# Shaping a minibinder for an SH3b domain-containing protein

The target is an SH3b domain-containing protein from Gammaproteobacteria.

Target sequence: MMVKLKYMKTLLSIALFCSVAPLLHAEDCVKLEEKAEQKEVQIIPRWGMKVIAPTRVYFHSAPSNACKIRDLFMIKTDHITAYSTYDDGQEQWVSIMYFSKRLGDTVQGWSKLKDFEYTGTMSGL

Starting binder sequence: NNLENFIEVAKEVAARNKHLGTSVKDLLALALLTAEEVIAKGYGVESVSIVKDGDSFKLVFKMKSGEISEERVTFQQLKEIVEAQ

Co-folded model of the target and the binder:
């Protein structure tokens, strides 16, 4: 199963039926992801990186702490492919793709650049 | 000239990808595929970064020599390439 920000449309549908803070945050994350897509810097060739943080590193649906995706995380030594960066004005985020052996599928999302160590390029040396 | 090489490669890539339209999403896809091809060719380009900036993509070329150059390709230039296919 691949987790993509395109699935945020389902959260927008829920927001039409409820006016609770969690649904408003979900709509904010959709807007933030759209903003990030307009200003992200694409990386060619892509970066290979590994998780160096000592704790779980979560995926986010947008490059913001408020947009963490529960239950989608990586652990130290996991390897990822990064294909864009985004500067939120305070820190750098990376758009990543990770093949989860547990899920048997590719997961996509945003994480903080500082939680990874660059290991090389993924294509074109 | 890195911009000239990029544009010429973009014509080749567009010819191989005739499904691409002229939306900004499709123009970005063209630019990404073009950057991959430019890196693969013998122009001495190590990497390219691409960001939208107004009506253009700003392209930062890192040469294997260590030189860095910045170029711009407009959406209109890319649209004309796509439409010529």
């Amino acid at each position: 199963m691949m987790v993509k920000l395109k699935y945020m449309k389902t959260l927008l549908s829920i927001a039409l039926f409820c006016s609770v803070a969690p649904l408003l945050h979900a709509e904010d994350c959709v807007k933030l992801e759209e903003k990030a897509e307009q200003k992200e810097v694409q990386i060619i060739p892509r970066w290979g990186m590994k998780v160096i943080a000592p704790t779980r590193v979560y995926f986010h649906s947008a490059p913001s702490n408020a947009c963490k995706i529960r239950d989608l995380f990586m652990i130290k030594t996991d390897h990822i492919t990064a294909y864009s960066t985004y500067d939120d004005g305070q820190e750098q985020w990376v758009s990543i793709m990770y093949f989860s052996k547990r899920l048997g599928d590719t997961v996509q999302g945003w994480s903080k650049l500082k939680d990874f160590e660059y290991t090389g390029t993924m294509s074109g040396l | 000239n890195n911009l000239e090489n990029f544009i010429e490669v973009a014509k080749e890539v567009a010819a191989r990808n005739k499904h691409l339209g002229t939306s900004v999403k499709d123009l970005l896809a063209l630019a990404l595929l073009t950057a991959e091809e430019v890196i693969a060719k013998g122009y001495g380009v190590e990497s390219v970064s691409i960001v939208k900036d107004g009506d253009s993509f700003k392209l930062v070329f890192k040469m294997k020599s260590g030189e860095i150059s910045e170029e711009r390709v407009t959406f209109q230039q890319l649209k004309e390439i796509v439409e010529a296919q």

All structures and effects on binding described here are computed estimates, and none has been tested experimentally.

## Strand 1 and the neighboring helix

Problem: What does the replacement I50→V do in strand 1 of the starting binder?

Solution: The design ranks far worse. Binder I50 forms a backbone hydrogen bond with target Q42 and rests against target Q42 and I44, whereas the valine version has no reliably modeled placement. Valine suits a strand but is one carbon smaller, so the loss probably reflects poorer packing.

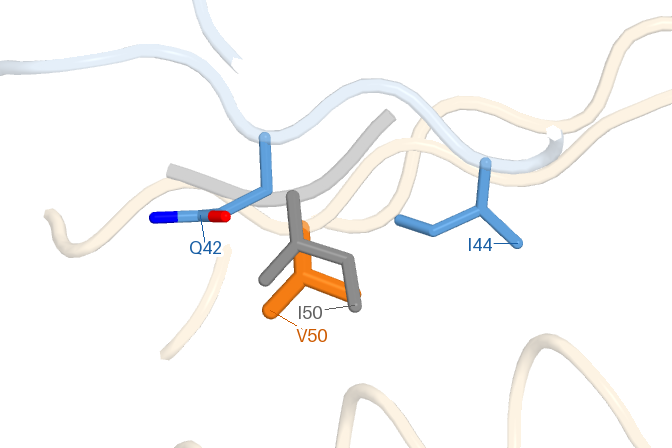
I50→V overlaid on the parent pose, with the old side chain gray, the new one orange and target Q42 and I44 blue. The close-ups each come from a single predicted structure, whose polar contacts are dashed; the description keeps to bonds found in a majority of the models.

Problem: How does the binder fare with E36→K and I39→L in helix 2, plus V48→L and V51→D in strand 1?

Solution: Predicted affinity is much lower. In the parent sequence, I39 and V48 meet target I44, E36 grazes it, and V51 lies against target V41. The new complex is too uncertain to read. A charged aspartate beside nonpolar V41 could be costly, but no replacement is isolated.

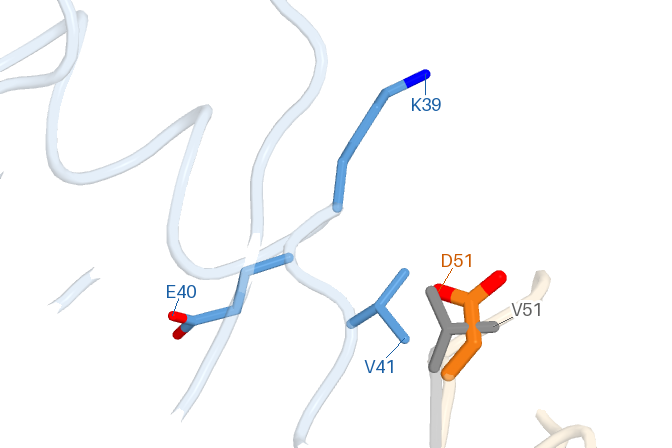
V51→D overlaid on the parent pose, with target K39, E40 and V41.

Problem: What follows from reversing a charge in strand 1 with E46→R?

Solution: The calculation strongly disfavors it. Binder E46 only brushes target P45, yet with arginine no dependable binding arrangement emerges. That faint contact does not explain so large an effect.

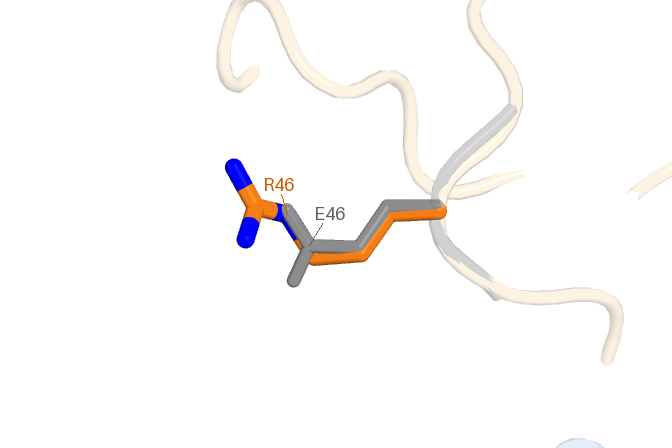
E46→R overlaid on the parent pose, with no target residue near enough to be drawn.

Problem: What happens when L32→V and A35→T in helix 2 accompany V48→F and V51→G in strand 1?

Solution: This design ranks far below the parent sequence. Originally, binder L32 and A35 pack against target I44, V48 bonds to its backbone, and V51 touches target V41. The model cannot place the variant with confidence. Glycine removes a side chain and tends to loosen strands, though any of the replacements could contribute.

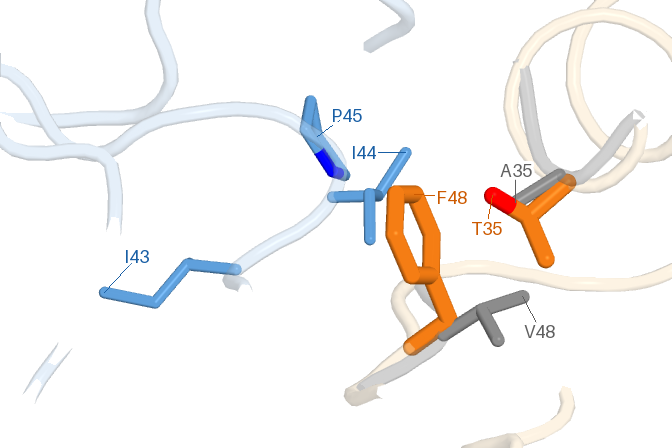
V48→F and A35→T overlaid on the parent pose, with target I43, I44 and P45.

Problem: What does A35→T do alone?

Solution: Predicted affinity drops sharply. The methyl group of binder A35 sits against target I44, and with threonine the docking becomes uncertain. Added bulk and a hydroxyl group may fit poorly in this nonpolar spot, and threonine is also less suited to a helix.

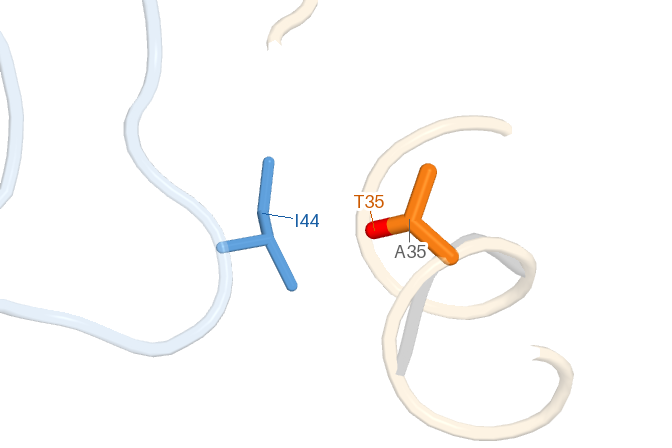
A35→T overlaid on the parent pose, beside target I44.

Problem: How does a polar side chain in strand 1, I50→N, compare?

Solution: It is heavily disfavored by the calculation. The hydrocarbon that lay against target Q42 and I44 becomes an amide, and no trustworthy complex results. Together with the valine design, this suggests that binder position 50 needs both the size and the nonpolar character of isoleucine.

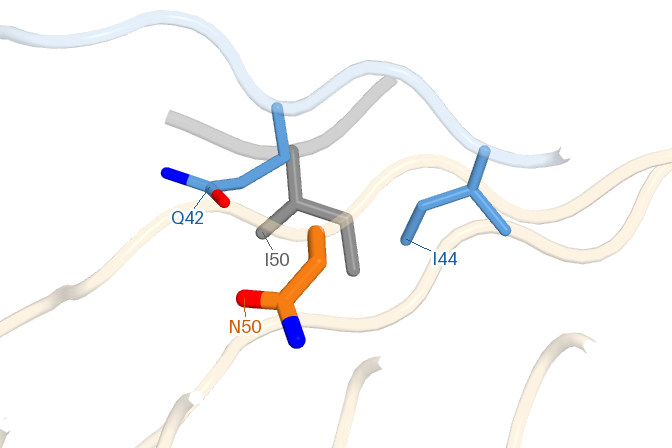
I50→N with target Q42 and I44.

Problem: What about a larger nonpolar residue in helix 2, A35→I?

Solution: The design ranks far worse. The close contact of binder A35 with target I44 gives way to an unresolved placement. Since polar threonine and nonpolar isoleucine fare alike, their extra size or their branching near the backbone is a likelier cause than polarity.

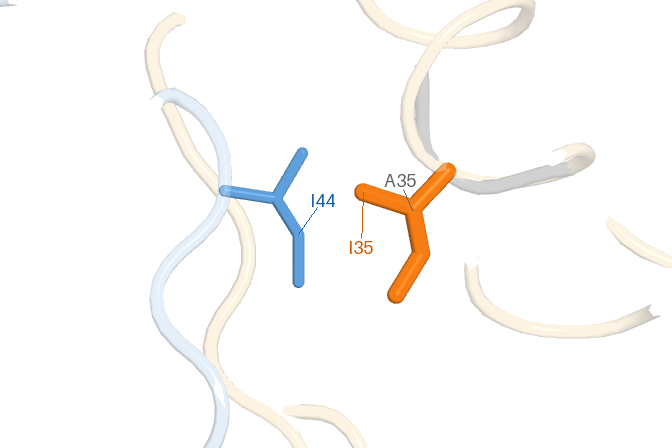
A35→I overlaid on the parent pose, beside target I44.

## The face of helix 2 and its strand neighbors

Problem: What comes of moving a side-chain branch in helix 2 with L32→I?

Solution: Predicted affinity is much higher, and this design becomes the parent sequence. Binder L32 touches target Q42 and I44, while I32 keeps only Q42. Elsewhere in the new model, binder L28 meets target Q42, E36 settles against target I44, and K52 hydrogen-bonds to target Q38. The altered shape may seat the whole binder better, as the contacts of I32 alone do not explain the gain.

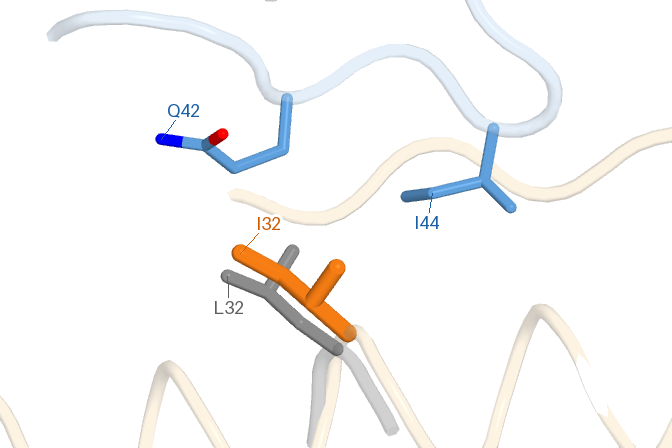
L32→I with target Q42 and I44.

Problem: With I32 in place, what is the effect of L28→S, E36→M and I39→Y in helix 2, plus S49→N in strand 1?

Solution: The combination ranks far worse. The binder shifts, and its M36 meets target W47 where E36 had met I44. Binder S28, Y39 and N49 make no lasting contact, so the packing of L28 on target Q42 and of I39 on target I44 is gone. Binder V51 and K52 also lose target V41 and Q38, respectively. This broad loss probably accounts for the result.

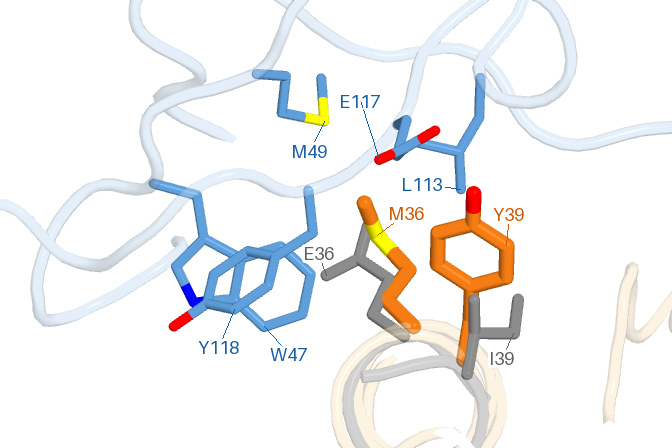
E36→M and I39→Y, with the old binder overlaid on the new pose, near target W47, M49, L113, E117 and Y118.

Problem: How do E36→V and I39→W in the helix combine with S47→W and K52→Q in the strand?

Solution: The calculation disfavors them by a wide margin. In a shifted pose, binder V36 keeps target I44 and adds L125, W39 moves from target I44 to P45, and binder W47 reaches target W47 and T121. Meanwhile, binder Q52 lacks the hydrogen bond to target Q38, and L28 leaves target Q42. The new contacts apparently do not make up for disturbing the original fit.

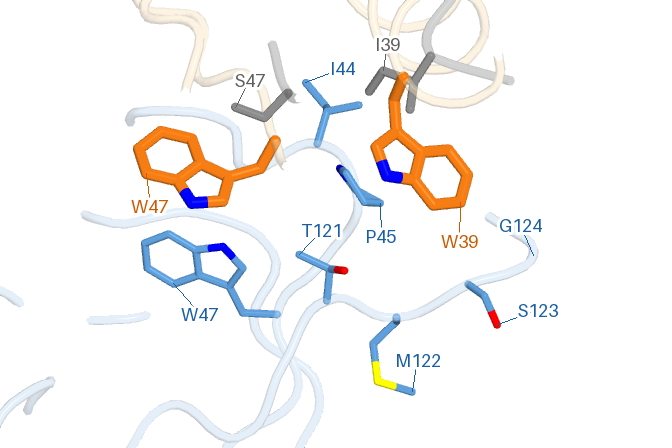
I39→W and S47→W with target I44, P45, W47, T121, M122, S123 and G124.

Problem: Does S49→H in strand 1 change the ranking?

Solution: The ranking is essentially unchanged, and the parent sequence keeps serine. Binder S49 skims target V41 and Q42, while the histidine ring lies against target V41 and I43. Extra contact thus need not raise predicted affinity, perhaps because partly burying a polar ring has its own cost.

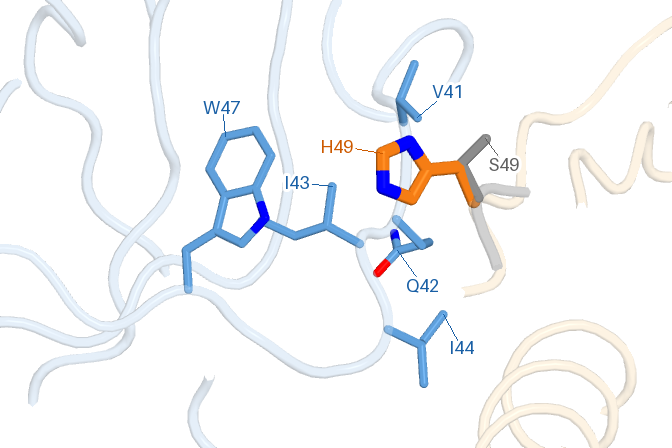
S49→H with target V41, Q42, I43, I44 and W47.

Problem: What does S47→V do on the same strand?

Solution: Predicted affinity is far lower. Binder S47 has only glancing contact with target I44 and P45, and the valine design cannot be positioned reliably. Valine normally suits strands, and the contacts offer no clear reason for this result.

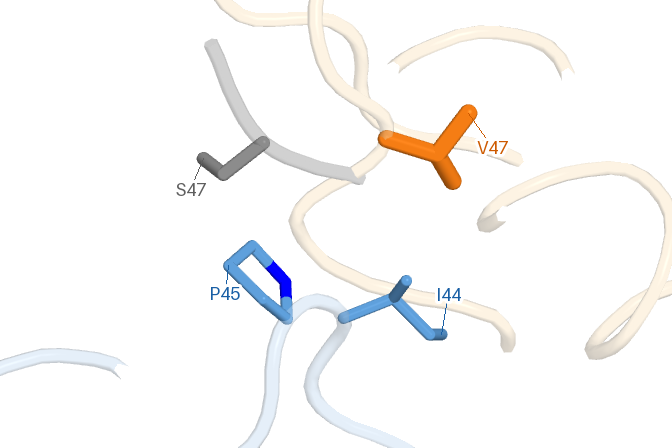
S47→V overlaid on the parent pose, with target I44 and P45.

Problem: How does A35→I fare now that the helix carries I32?

Solution: Again the design ranks far worse. Binder A35 still adjoins target I44 in the parent sequence, and isoleucine again leaves the complex undefined. The replacement at position 32 does not appear to have made room for a larger neighbor.

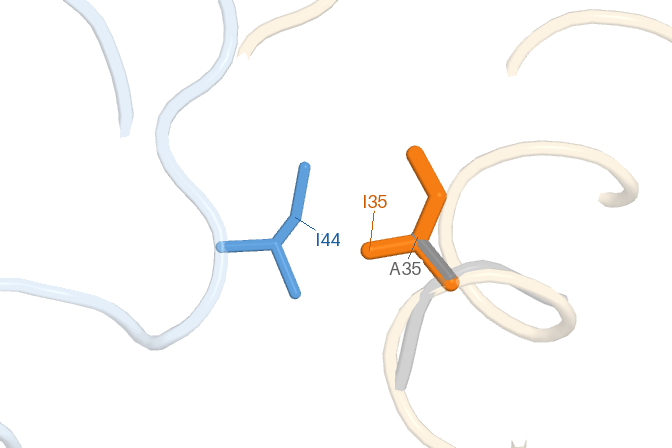
A35→I overlaid on the pose of the I32 parent, beside target I44.

Problem: What is the effect of L28→M, earlier in helix 2?

Solution: Predicted affinity stays about level, and L28 is retained. Both leucine and methionine lean on target Q42. They are nonpolar and similar in size, which may be all this contact requires.

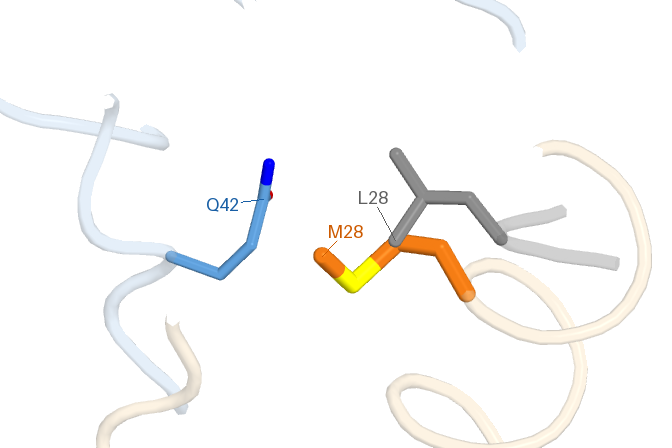
L28→M beside target Q42.

## The paired strands and their surroundings

Problem: What happens with I39→S in helix 2 and V48→L, I50→M and K52→S in strand 1?

Solution: This set is strongly disfavored by the calculation. In the parent sequence, I39 covers target I44, V48 and I50 pair with the target backbone, and K52 bonds to target Q38. No credible pose remains afterward. Serine offers less reach, and leucine and methionine favor strands less than the residues they replace, but these possible causes cannot be separated.

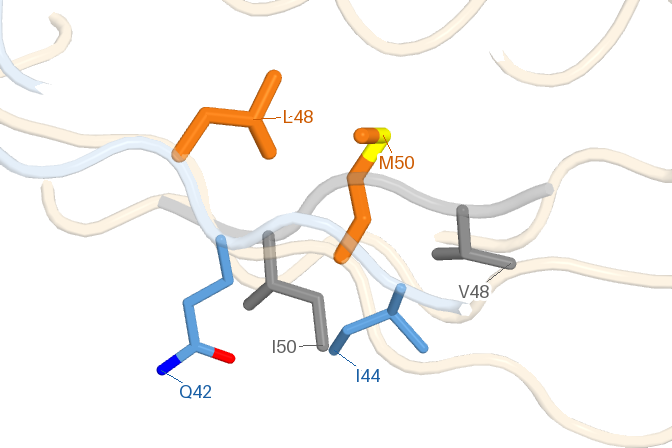
I50→M and V48→L with target Q42 and I44.

Problem: What happens with A40→E in helix 2, V48→I and S49→Q in strand 1, and R72→Y in strand 3?

Solution: The design ranks better, and all four replacements pass into the parent sequence. Binder I48 preserves the backbone hydrogen bond to target I44, and Q49 rests on target V41, which serine hardly reached. Binder positions 40 and 72 have no persistent target contact before or after. The strand 1 pair is a plausible source of the gain, though indirect effects of the others cannot be excluded.

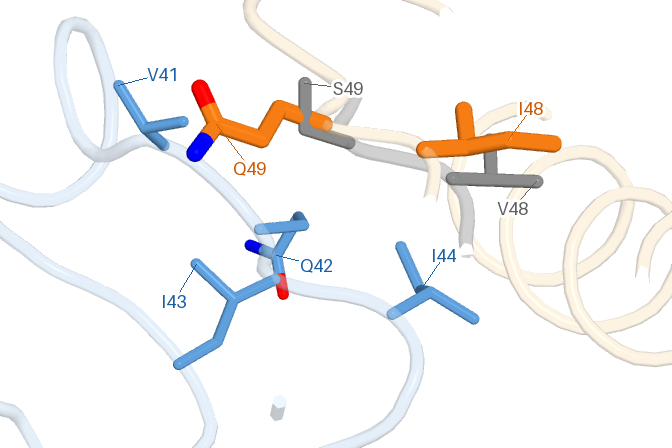
V48→I and S49→Q with target V41, Q42, I43 and I44.

Problem: How does this parent sequence respond to I32→Y and A35→M in the helix, with V51→A and K52→L in the strand?

Solution: Its predicted affinity falls steeply. The four original residues contact target Q42, I44, V41 and Q38, respectively, while the variant finds no convincing placement. The larger helix residues may crowd the target, alanine offers less packing surface, and leucine's side chain cannot hydrogen-bond. The share of each is unknown.

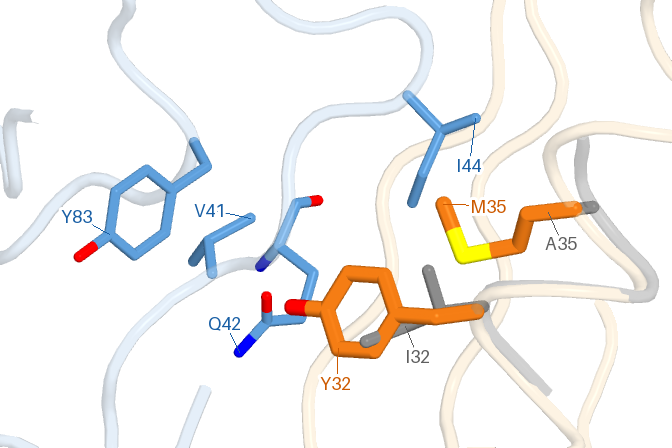
I32→Y and A35→M overlaid on the parent pose, with target V41, Q42, I44 and Y83.

Problem: What does K52→H do by itself in strand 1?

Solution: It ranks worse, so lysine stays. Binder K52 hydrogen-bonds to target Q38, which the shorter histidine scarcely reaches. The salt bridge between binder E36 and target R46 also disappears, suggesting that the effect spreads along the interface.

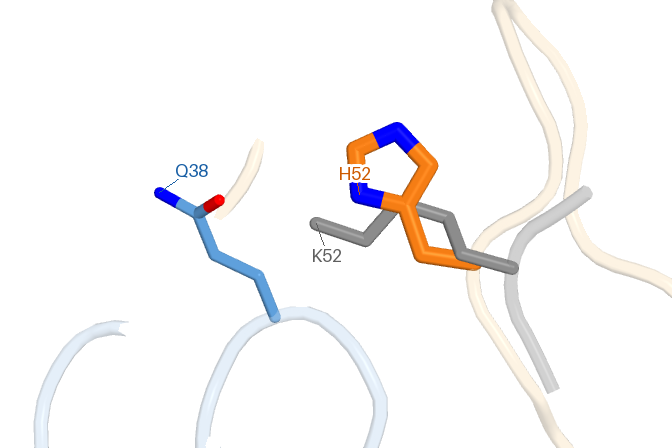
K52→H beside target Q38.

## The whole interface

The best design overall carries L32→I, A40→E, V48→I, S49→Q and R72→Y. It ranks far better than the start, and its interface is predicted with confidence.

Final binder sequence: NNLENFIEVAKEVAARNKHLGTSVKDLLALAILTAEEVIEKGYGVESIQIVKDGDSFKLVFKMKSGEISEEYVTFQQLKEIVEAQ

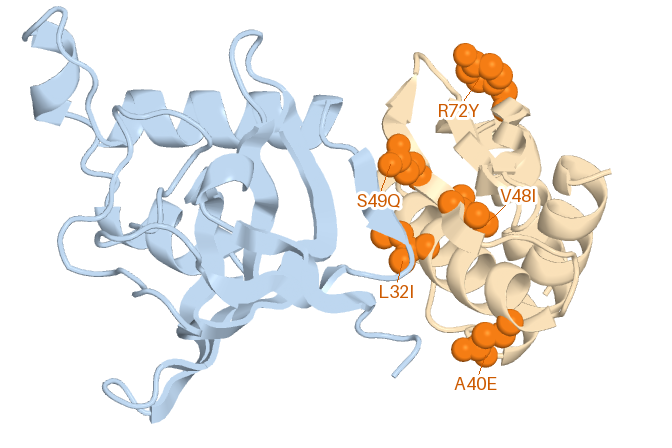
The final complex, with the target pale blue, the binder pale orange and side chains that differ from the start as orange spheres.

The predictions favor a binder that pairs a strand with the target backbone, through binder I48 to target I44 and binder I50 to target Q42. Isoleucine is preferred at position 50 over smaller valine or polar asparagine. Alongside, binder Q49 and nonpolar V51 cover target V41, and a long hydrogen-bond donor, K52, reaches target Q38.

On helix 2, the calculation favors isoleucine at 32 and either leucine or methionine at 28, facing target Q42. Small A35, nonpolar I39 and E36 of the binder surround target I44, with E36 also forming a salt bridge to target R46.

The predictions argue against larger, branched residues at binder position 35, arginine at 46, valine at 47 and histidine at 52. They also disfavor combinations that gain new contacts by shifting the binder away from its established ones.